Mutating a minibinder against a Cof-type HAD hydrolase

The target is an actinomycete hydrolase from the Cof group of subfamily IIB in the haloacid dehalogenase (HAD) superfamily.

Target sequence: MSSPAPAVSVLDDLAPGALAGVRLVVSDLDGTLLAPDRTLPSSTGGLVADLVAAGLTFVPASGRAHASQAELFAEVPLVDTYIADNGAVLVEHGEARATGTLDESLVRELVDAVREYARAEGRRATAVVCGVDSAWVEVDGEIWDEALHYHPTLTRVARLEDVTDDVIKVAIIDLESTEAVDRDVLVHFADRAQVTRSGTHWADVTAFGVTKGQALRDLQARLGVGPDQTAVFGDHLNDLEMFGEATHSFAVAHAQPEVAAIARHQLPDVVEPVQAVMRRILDDVASQG

The 63-residue starting binder: MSYYGLSLAAKVFYLMLKQLPLIAEEDGGDADSAEVKAFRAKIQALYDANKDDEDFRKFIREL

Co-folded model of the target and the binder:
Amino acid sequence: MSSPAPAVSVLDDLAPGALAGVRLVVSDLDGTLLAPDRTLPSSTGGLVADLVAAGLTFVPASGRAHASQAELFAEVPLVDTYIADNGAVLVEHGEARATGTLDESLVRELVDAVREYARAEGRRATAVVCGVDSAWVEVDGEIWDEALHYHPTLTRVARLEDVTDDVIKVAIIDLESTEAVDRDVLVHFADRAQVTRSGTHWADVTAFGVTKGQALRDLQARLGVGPDQTAVFGDHLNDLEMFGEATHSFAVAHAQPEVAAIARHQLPDVVEPVQAVMRRILDDVASQG
Amino acid sequence: MSYYGLSLAAKVFYLMLKQLPLIAEEDGGDADSAEVKAFRAKIQALYDANKDDEDFRKFIREL
């Protein structure tokens, strides 16, 4: 039993039964559902079990890889459907698949461009080709150690062209900085793929349309549920598109201004107010049924 | 121009436009509800703040 939540005025403003149509609950993890120490609150397992018993589906939606999310929910086995890698991977009932992949020719062109950049500038830089469960790289030494830090399931291959798996992402590592590769290489791919600098040494190239929102829309179609049956919780720009797919959208405290602007509802904190809304969904669904 | 090539402001504008009918439907289809009016005012403010941006203008023409 969590402590009494801060007053959740949004719930007082909702008409009786306003959330009774909800069938799908989707929540970001870090900064939304997880405690400040990044653990899953023990009360969450009970709430999720109650949601599933009432016939609803609960789905974490996170930038975390699906293996990481599965570990967080190891004690809550009813959670077996995930939006992972910011939407690049959708897990349904424990089975992972890519939701958007890069064309083979685009991957080859990008890998070639990064090789030439590294060679021509004498840069310690590489492409990392990423699939649903694995990542591949051509280099060793310090650059391998850096790549391994970001992709613990890393495999060295002689030629990245030999990777036959679906490719969800090409990451670029430059041990000095990704500023130069972004300016000189990645800019030429920006009309064909999403290019994001993810840190000083790391940039990501993903297919257009790979977002939590696109993955949510795909999941909604597969479940036969619509926006009016969906509740979403989040706080950061990677949640932005997800909010457009749900009638019941809740931005938590500290949400980026753009997220707060799109959301119908604003919550006063992370964790406990989210749990309170989940309880209200249960109550509303039960009273209709 | 695809959604994913849009500036942040254009993305927010698009998503708010997508949300508006969902809000109206939950409010019983009342296009004049207080919630719908407040949300529409936010959309107008975002438009006013960004209407001079070239990428935003290109996006608006495609709507």

The site lies toward the target's C-terminus. It includes a hydrophobic patch (Leu237, Leu240, Ile262), acidic residues (Glu241, Glu245, Glu258) and loops bearing Phe208, Thr247 and Arg264. The binder meets it with its N-terminal loop and first two helices. All structures and outcomes here are computed, with no experiment behind them. Each variant is made from, and compared with, the best design so far, called the working design.

1. The binder gets arginine in place of Tyr3 and glutamine in place of Tyr4, both in its opening loop. Tyr3 hydrogen-bonds to and rests against target Glu241, while Tyr4 touches target Phe208, Gly209 and Thr211. The pair is expected to hurt and is dropped. Neither new residue holds a lasting contact, and a new salt bridge from binder Lys11 to target Glu241 apparently cannot make up for that.

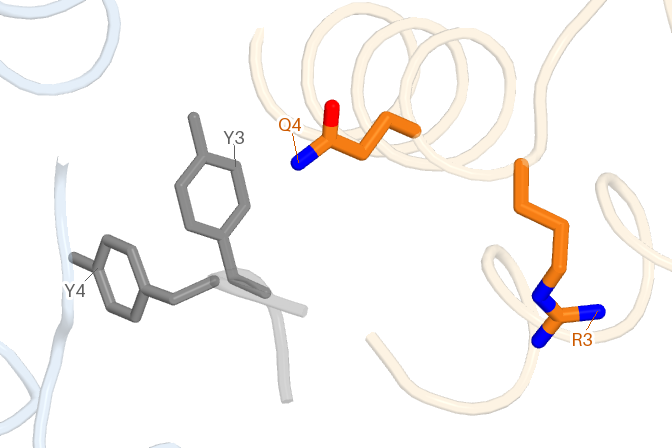
Arginine and glutamine (orange) in place of Tyr3 and Tyr4 (gray), with the old binder overlaid on the new pose and no target residue (otherwise blue) near enough to draw. Here and below, any dashes link polar atoms that lie close in one sampled model; some don't hold up in repeat predictions, and the text doesn't count them.

2. The first helix takes tryptophan in place of Val12 and glycine in place of Lys18. Val12 sits against target Leu240, Glu258 and Ile262, while Lys18 touches target Gly244 and pairs with Glu245, near the like-charged Arg217. By the model, this variant is far less likely to bind, and it is discarded. It cannot be placed reliably on the target. Crowding by tryptophan, a lost salt bridge or a helix loosened by glycine could each be responsible.

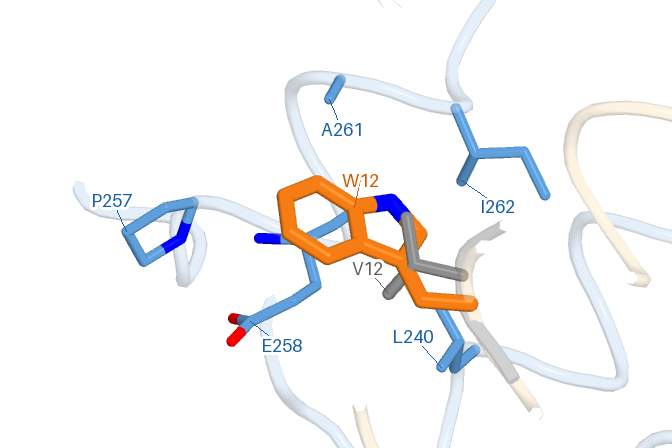
Tryptophan in place of Val12, with target Leu240, Pro257, Glu258, Ala261 and Ile262.

3. This variant has glycine in place of Ile23 in the first helix and leucine in place of Glu35 in the second. Both old residues engage target Arg264, Ile23 by packing and Glu35 through a salt bridge. Predicted binding is much weaker, so neither mutation stays. No dependable bound arrangement emerges, perhaps because the arginine loses a nonpolar support and a countercharge together.

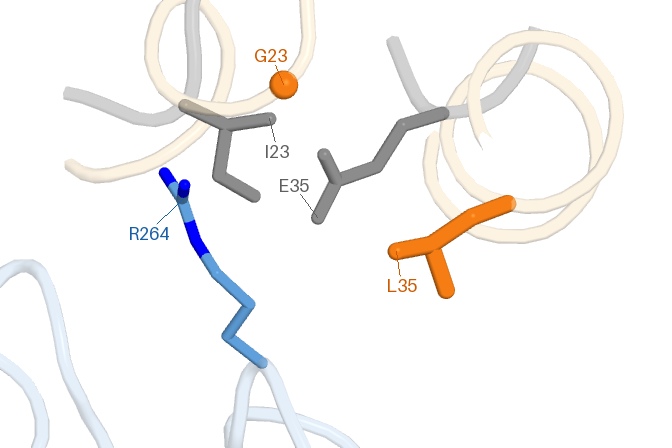
Glycine in place of Ile23 and leucine in place of Glu35, beside target Arg264.

4. Next come aspartate in place of Glu26, which lies against target Thr247 and Arg264, and arginine in place of Lys42, which hydrogen-bonds from the second helix to the backbone of target Ala261. The modelled interface improves greatly, and this becomes the working design. Asp26 keeps the old contacts and adds a salt bridge to Arg264, against which binder Glu35 now also packs. Arg42 bonds to the backbone of target Ala260, Ala261 and Ala263. The shorter acid may position its charge better, and arginine's broad guanidinium group suits a cluster of carbonyls, but the credit cannot be divided.

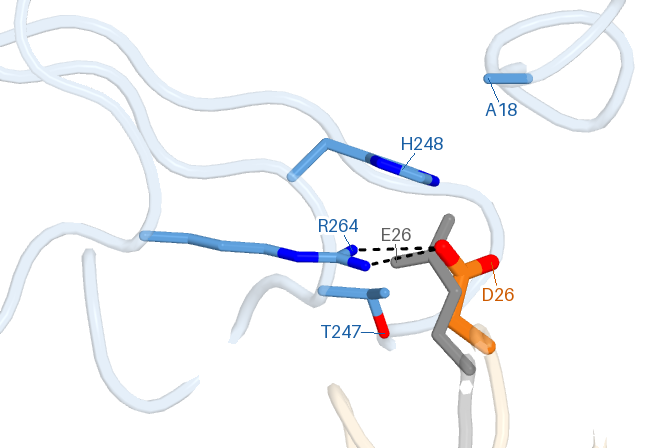
Aspartate in place of Glu26, with target Ala18, Thr247, His248 and Arg264.

5. The mutations are glutamate in place of Leu15, which contacts target Leu240, Glu241 and Ile262, and glutamine in place of Glu35, a charge partner of target Arg264. They are expected to hurt badly and are not kept. Glu15 loses Leu240, and Gln35 still touches Arg264 but trades the salt bridge for a hydrogen bond. An acid on a hydrophobic patch beside Glu241 is probably costly, though the lost charge pair may matter too.

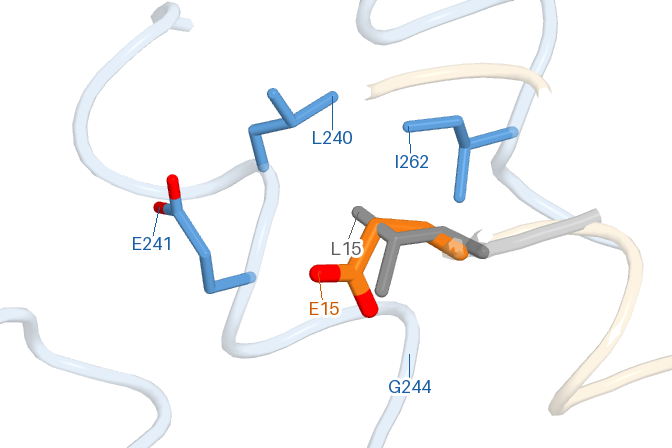
Glutamate in place of Leu15, among target Leu240, Glu241, Gly244 and Ile262.

6. Here the binder has aspartate in place of Tyr4, currently touching target Gly209 and Thr211, and arginine in place of Pro21, a first-helix residue with no stable target contact. The variant is predicted to bind more tightly, and both mutations carry forward. Asp4 meets target Phe208 and hydrogen-bonds to the Gly209 backbone, while binder Leu22 picks up target Ala246. Arg21 stays off the target. The gain could reflect the new hydrogen bond, a more regular helix without proline, or both.

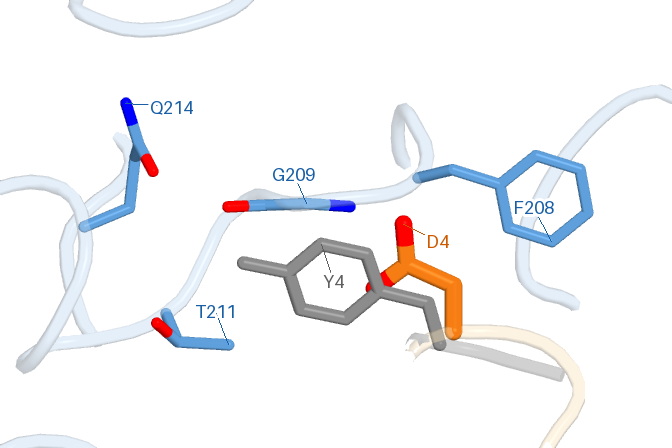
Aspartate in place of Tyr4, near target Phe208, Gly209, Thr211 and Gln214.

7. Phenylalanine in place of Leu22 is paired with proline in place of Glu54. Leu22, in the first helix, rests on target Pro227, Ala246 and Thr247, while Glu54, in the third, has no regular target partner. Predicted binding is about the same, and the working design stands. Phe22 extends to target Gly244 and Glu245, and Pro54 remains uninvolved. The wider footprint brings no evident benefit.

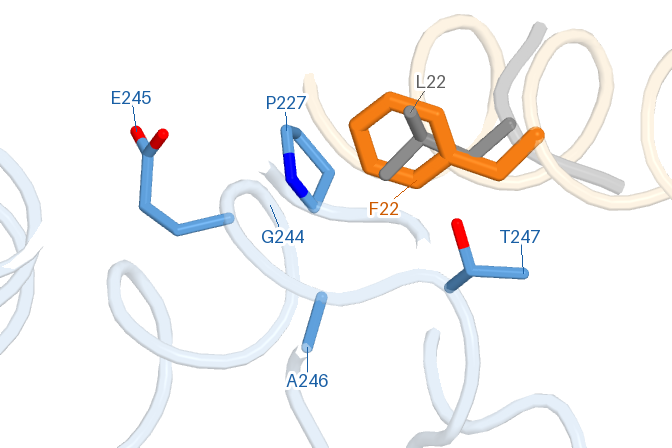
Phenylalanine in place of Leu22, with target Pro227 and Gly244 through Thr247.

8. The variant carries proline in place of Asp26, which engages target Thr247 and Arg264, and leucine in place of Arg42, which bonds to the target backbone around Ala261. The modelled interface deteriorates sharply, and the pair is rejected. The binder's placement becomes uncertain. Likely reasons are that leucine's side chain cannot donate hydrogen bonds and that proline removes a charge while straining the helix.

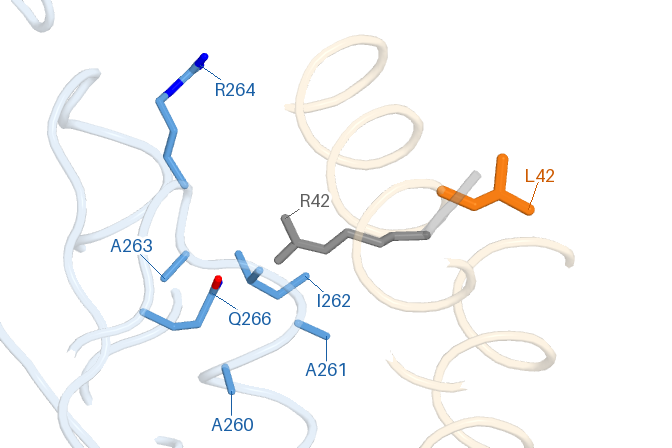
Leucine in place of Arg42, with target Ala260 through Arg264 and Gln266.

9. Lysine goes in place of Gly5, a loop residue without a persistent target contact, and phenylalanine in place of Leu22, which touches target Pro227, Ala246 and Thr247. The model finds binding about equally likely, so neither is adopted. Lys5 reaches target Phe208, and Phe22 again adds Gly244 and Glu245. Binder Lys18 exchanges its packing against Gly244 for a backbone hydrogen bond. These contacts do not explain why nothing is gained.

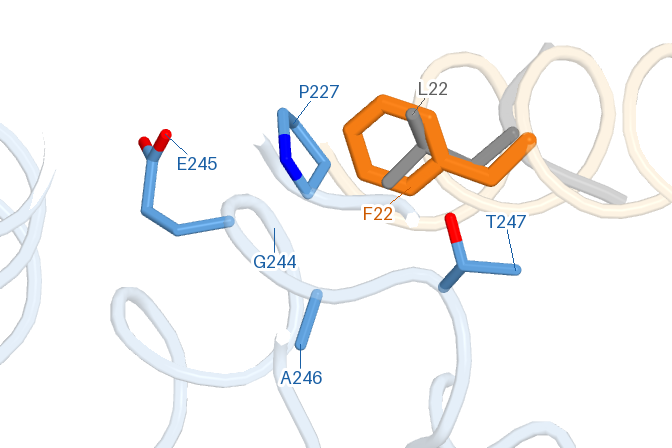
Phenylalanine in place of Leu22, beside target Pro227, Gly244, Glu245, Ala246 and Thr247.

10. The first helix receives leucine in place of both Met16 and Gln19. Met16 lies on target Ala261 and Ile262, and Gln19 hydrogen-bonds to target Ser249 and the Ala246 backbone. This variant is predicted to bind far more weakly and is set aside. No trustworthy complex results. Leucine cannot reproduce glutamine's hydrogen bonds, a plausible cause, although its branched shape may also fit worse than flexible methionine.

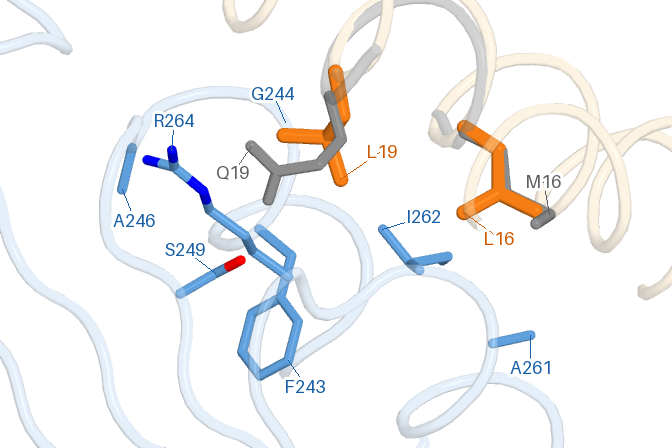
Leucines in place of Met16 and Gln19, overlaid on the earlier pose near target Ala246, Ser249, Ala261 and Ile262.

11. Tyrosine in place of Leu46 accompanies phenylalanine in place of Leu22. Leu46, in the second helix, has no steady hold on the target, whereas Leu22 meets target Pro227, Ala246 and Thr247. The modelled interface is no better or worse overall, leaving the working design as it is. Phe22 spreads as before and Tyr46 stays clear. Small shifts may cancel, as binder Val12 gains target Leu240 while binder Leu15 loses target Glu241.

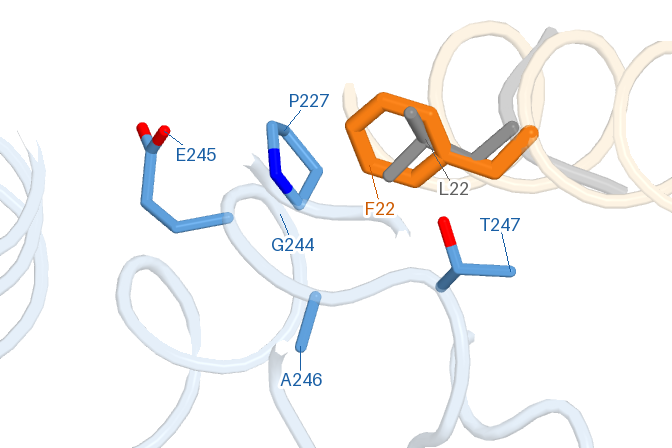
Target Pro227 and Gly244 through Thr247 around phenylalanine in place of Leu22.

12. The binder takes tryptophan in place of Asp26 and phenylalanine in place of Glu35. Both acids form salt bridges with target Arg264, and Asp26 also touches target Thr247. Binding becomes much less likely, by the model, and the acids are retained. The variant finds no convincing position, which suggests that these bulky rings cannot stand in for charge pairing around the arginine.

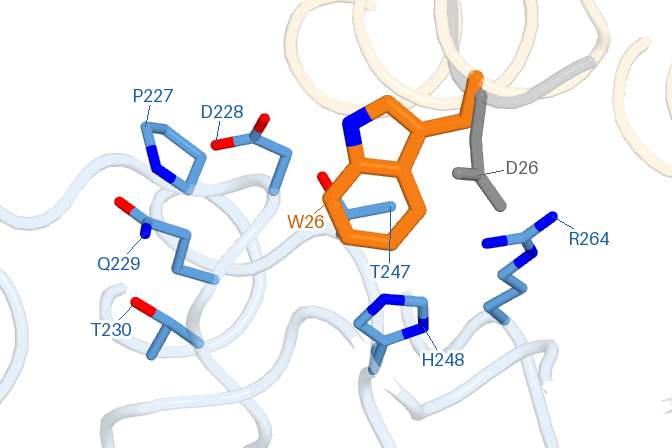
Tryptophan in place of Asp26, overlaid on the earlier pose near target Pro227 through Thr230, Thr247, His248 and Arg264.

13. This variant combines glutamine in place of Glu62, off the interface in the third helix, with phenylalanine in place of Leu22, the neighbour of target Pro227, Ala246 and Thr247. It is expected to make little difference and is not carried forward. Gln62 finds no lasting partner, while Phe22 again adds target Gly244 and Glu245. This surface seems to accept either hydrophobic side chain.

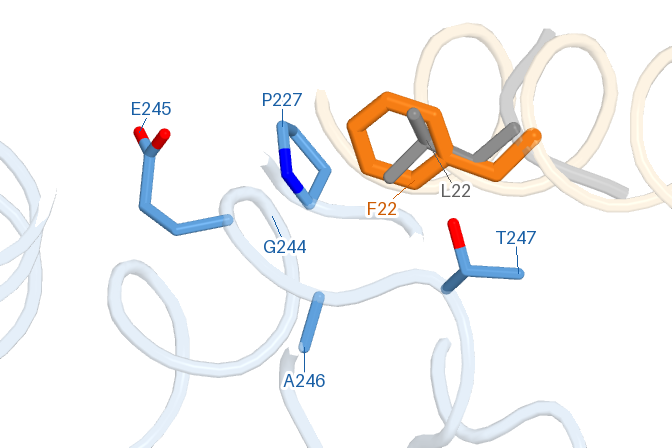
Phenylalanine in place of Leu22, facing target Pro227 and the stretch from Gly244 to Thr247.

14. Tyrosine goes in place of both Val12, which touches target Glu258 and Ile262, and Leu15, which touches target Leu240, Glu241 and Ile262. The modelled interface deteriorates severely, and the variant is dropped. Tyr12 adds target Leu237 and Leu240, but Tyr15 loses Ile262. Binder Tyr3 also lets go of Glu241, and binder Leu8 of Leu237. The larger rings probably push neighbouring parts of the binder off the target.

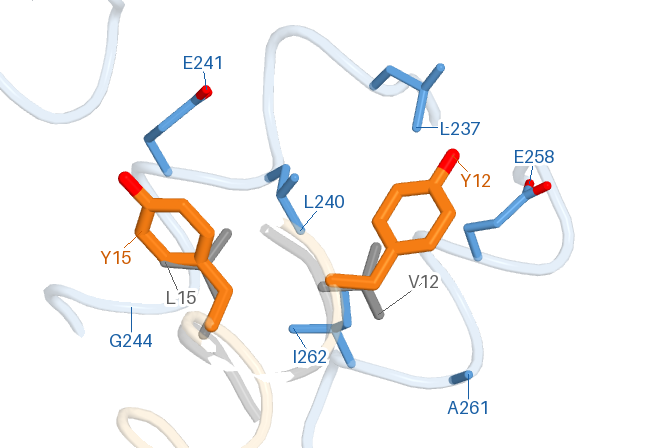
Tyrosines in place of Val12 and Leu15, with target Leu237, Leu240, Glu241, Glu258 and Ile262.

15. Glutamine in place of Lys37, a second-helix residue lacking a stable target contact, joins phenylalanine in place of Leu22, which sits on target Pro227, Ala246 and Thr247. Predicted binding hardly moves, so the working design stays. Gln37 remains off the target, and Phe22 makes its usual additions at target Gly244 and Glu245, which apparently contribute little.

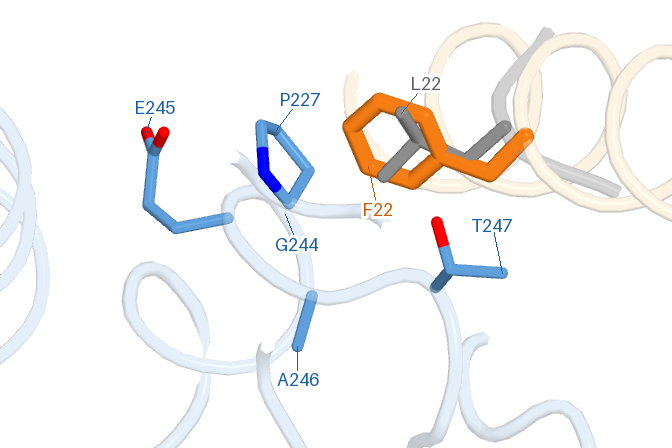
Phenylalanine in place of Leu22, shown against target Pro227 and Gly244 through Thr247.

The best design overall is variant 6, with aspartate in place of Tyr4 and Glu26, and arginine in place of Pro21 and Lys42. Its interface is modelled with confidence, and it is predicted to bind much more tightly than the starting binder.

Final sequence: MSYDGLSLAAKVFYLMLKQLRLIAEDDGGDADSAEVKAFRARIQALYDANKDDEDFRKFIREL

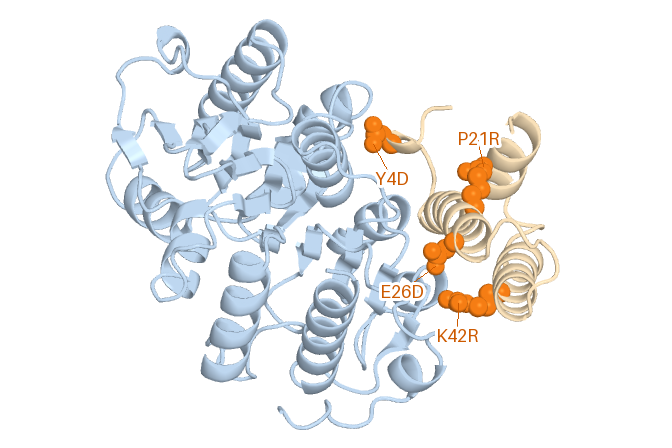
The final complex, with the target pale blue, the binder pale orange and the mutated side chains Asp4, Arg21, Asp26 and Arg42 as orange spheres.

The predictions favor a binder that covers the target's Leu237, Leu240 and Ile262 patch with aliphatic side chains at positions 8, 12, 15 and 16, backed by Phe39. Around target Arg264 they favor acids, supplied by binder Asp26, Asp27 and Glu35, with Ile23 packed alongside. They also favor side chains that hydrogen-bond to the target backbone, namely Asp4, Gln19 and Arg42, while binder Tyr3 and Lys18 engage target Glu241 and Glu245 respectively. Binder position 22 takes leucine or phenylalanine about equally well.

The predictions disfavor large rings at binder positions 12 and 15, an acid at 15, glycine or proline at contacting helix positions, removal of the acids around target Arg264, and leucine at 19 or 42. Because every variant changes two residues, these preferences are inferences from pairs of mutations.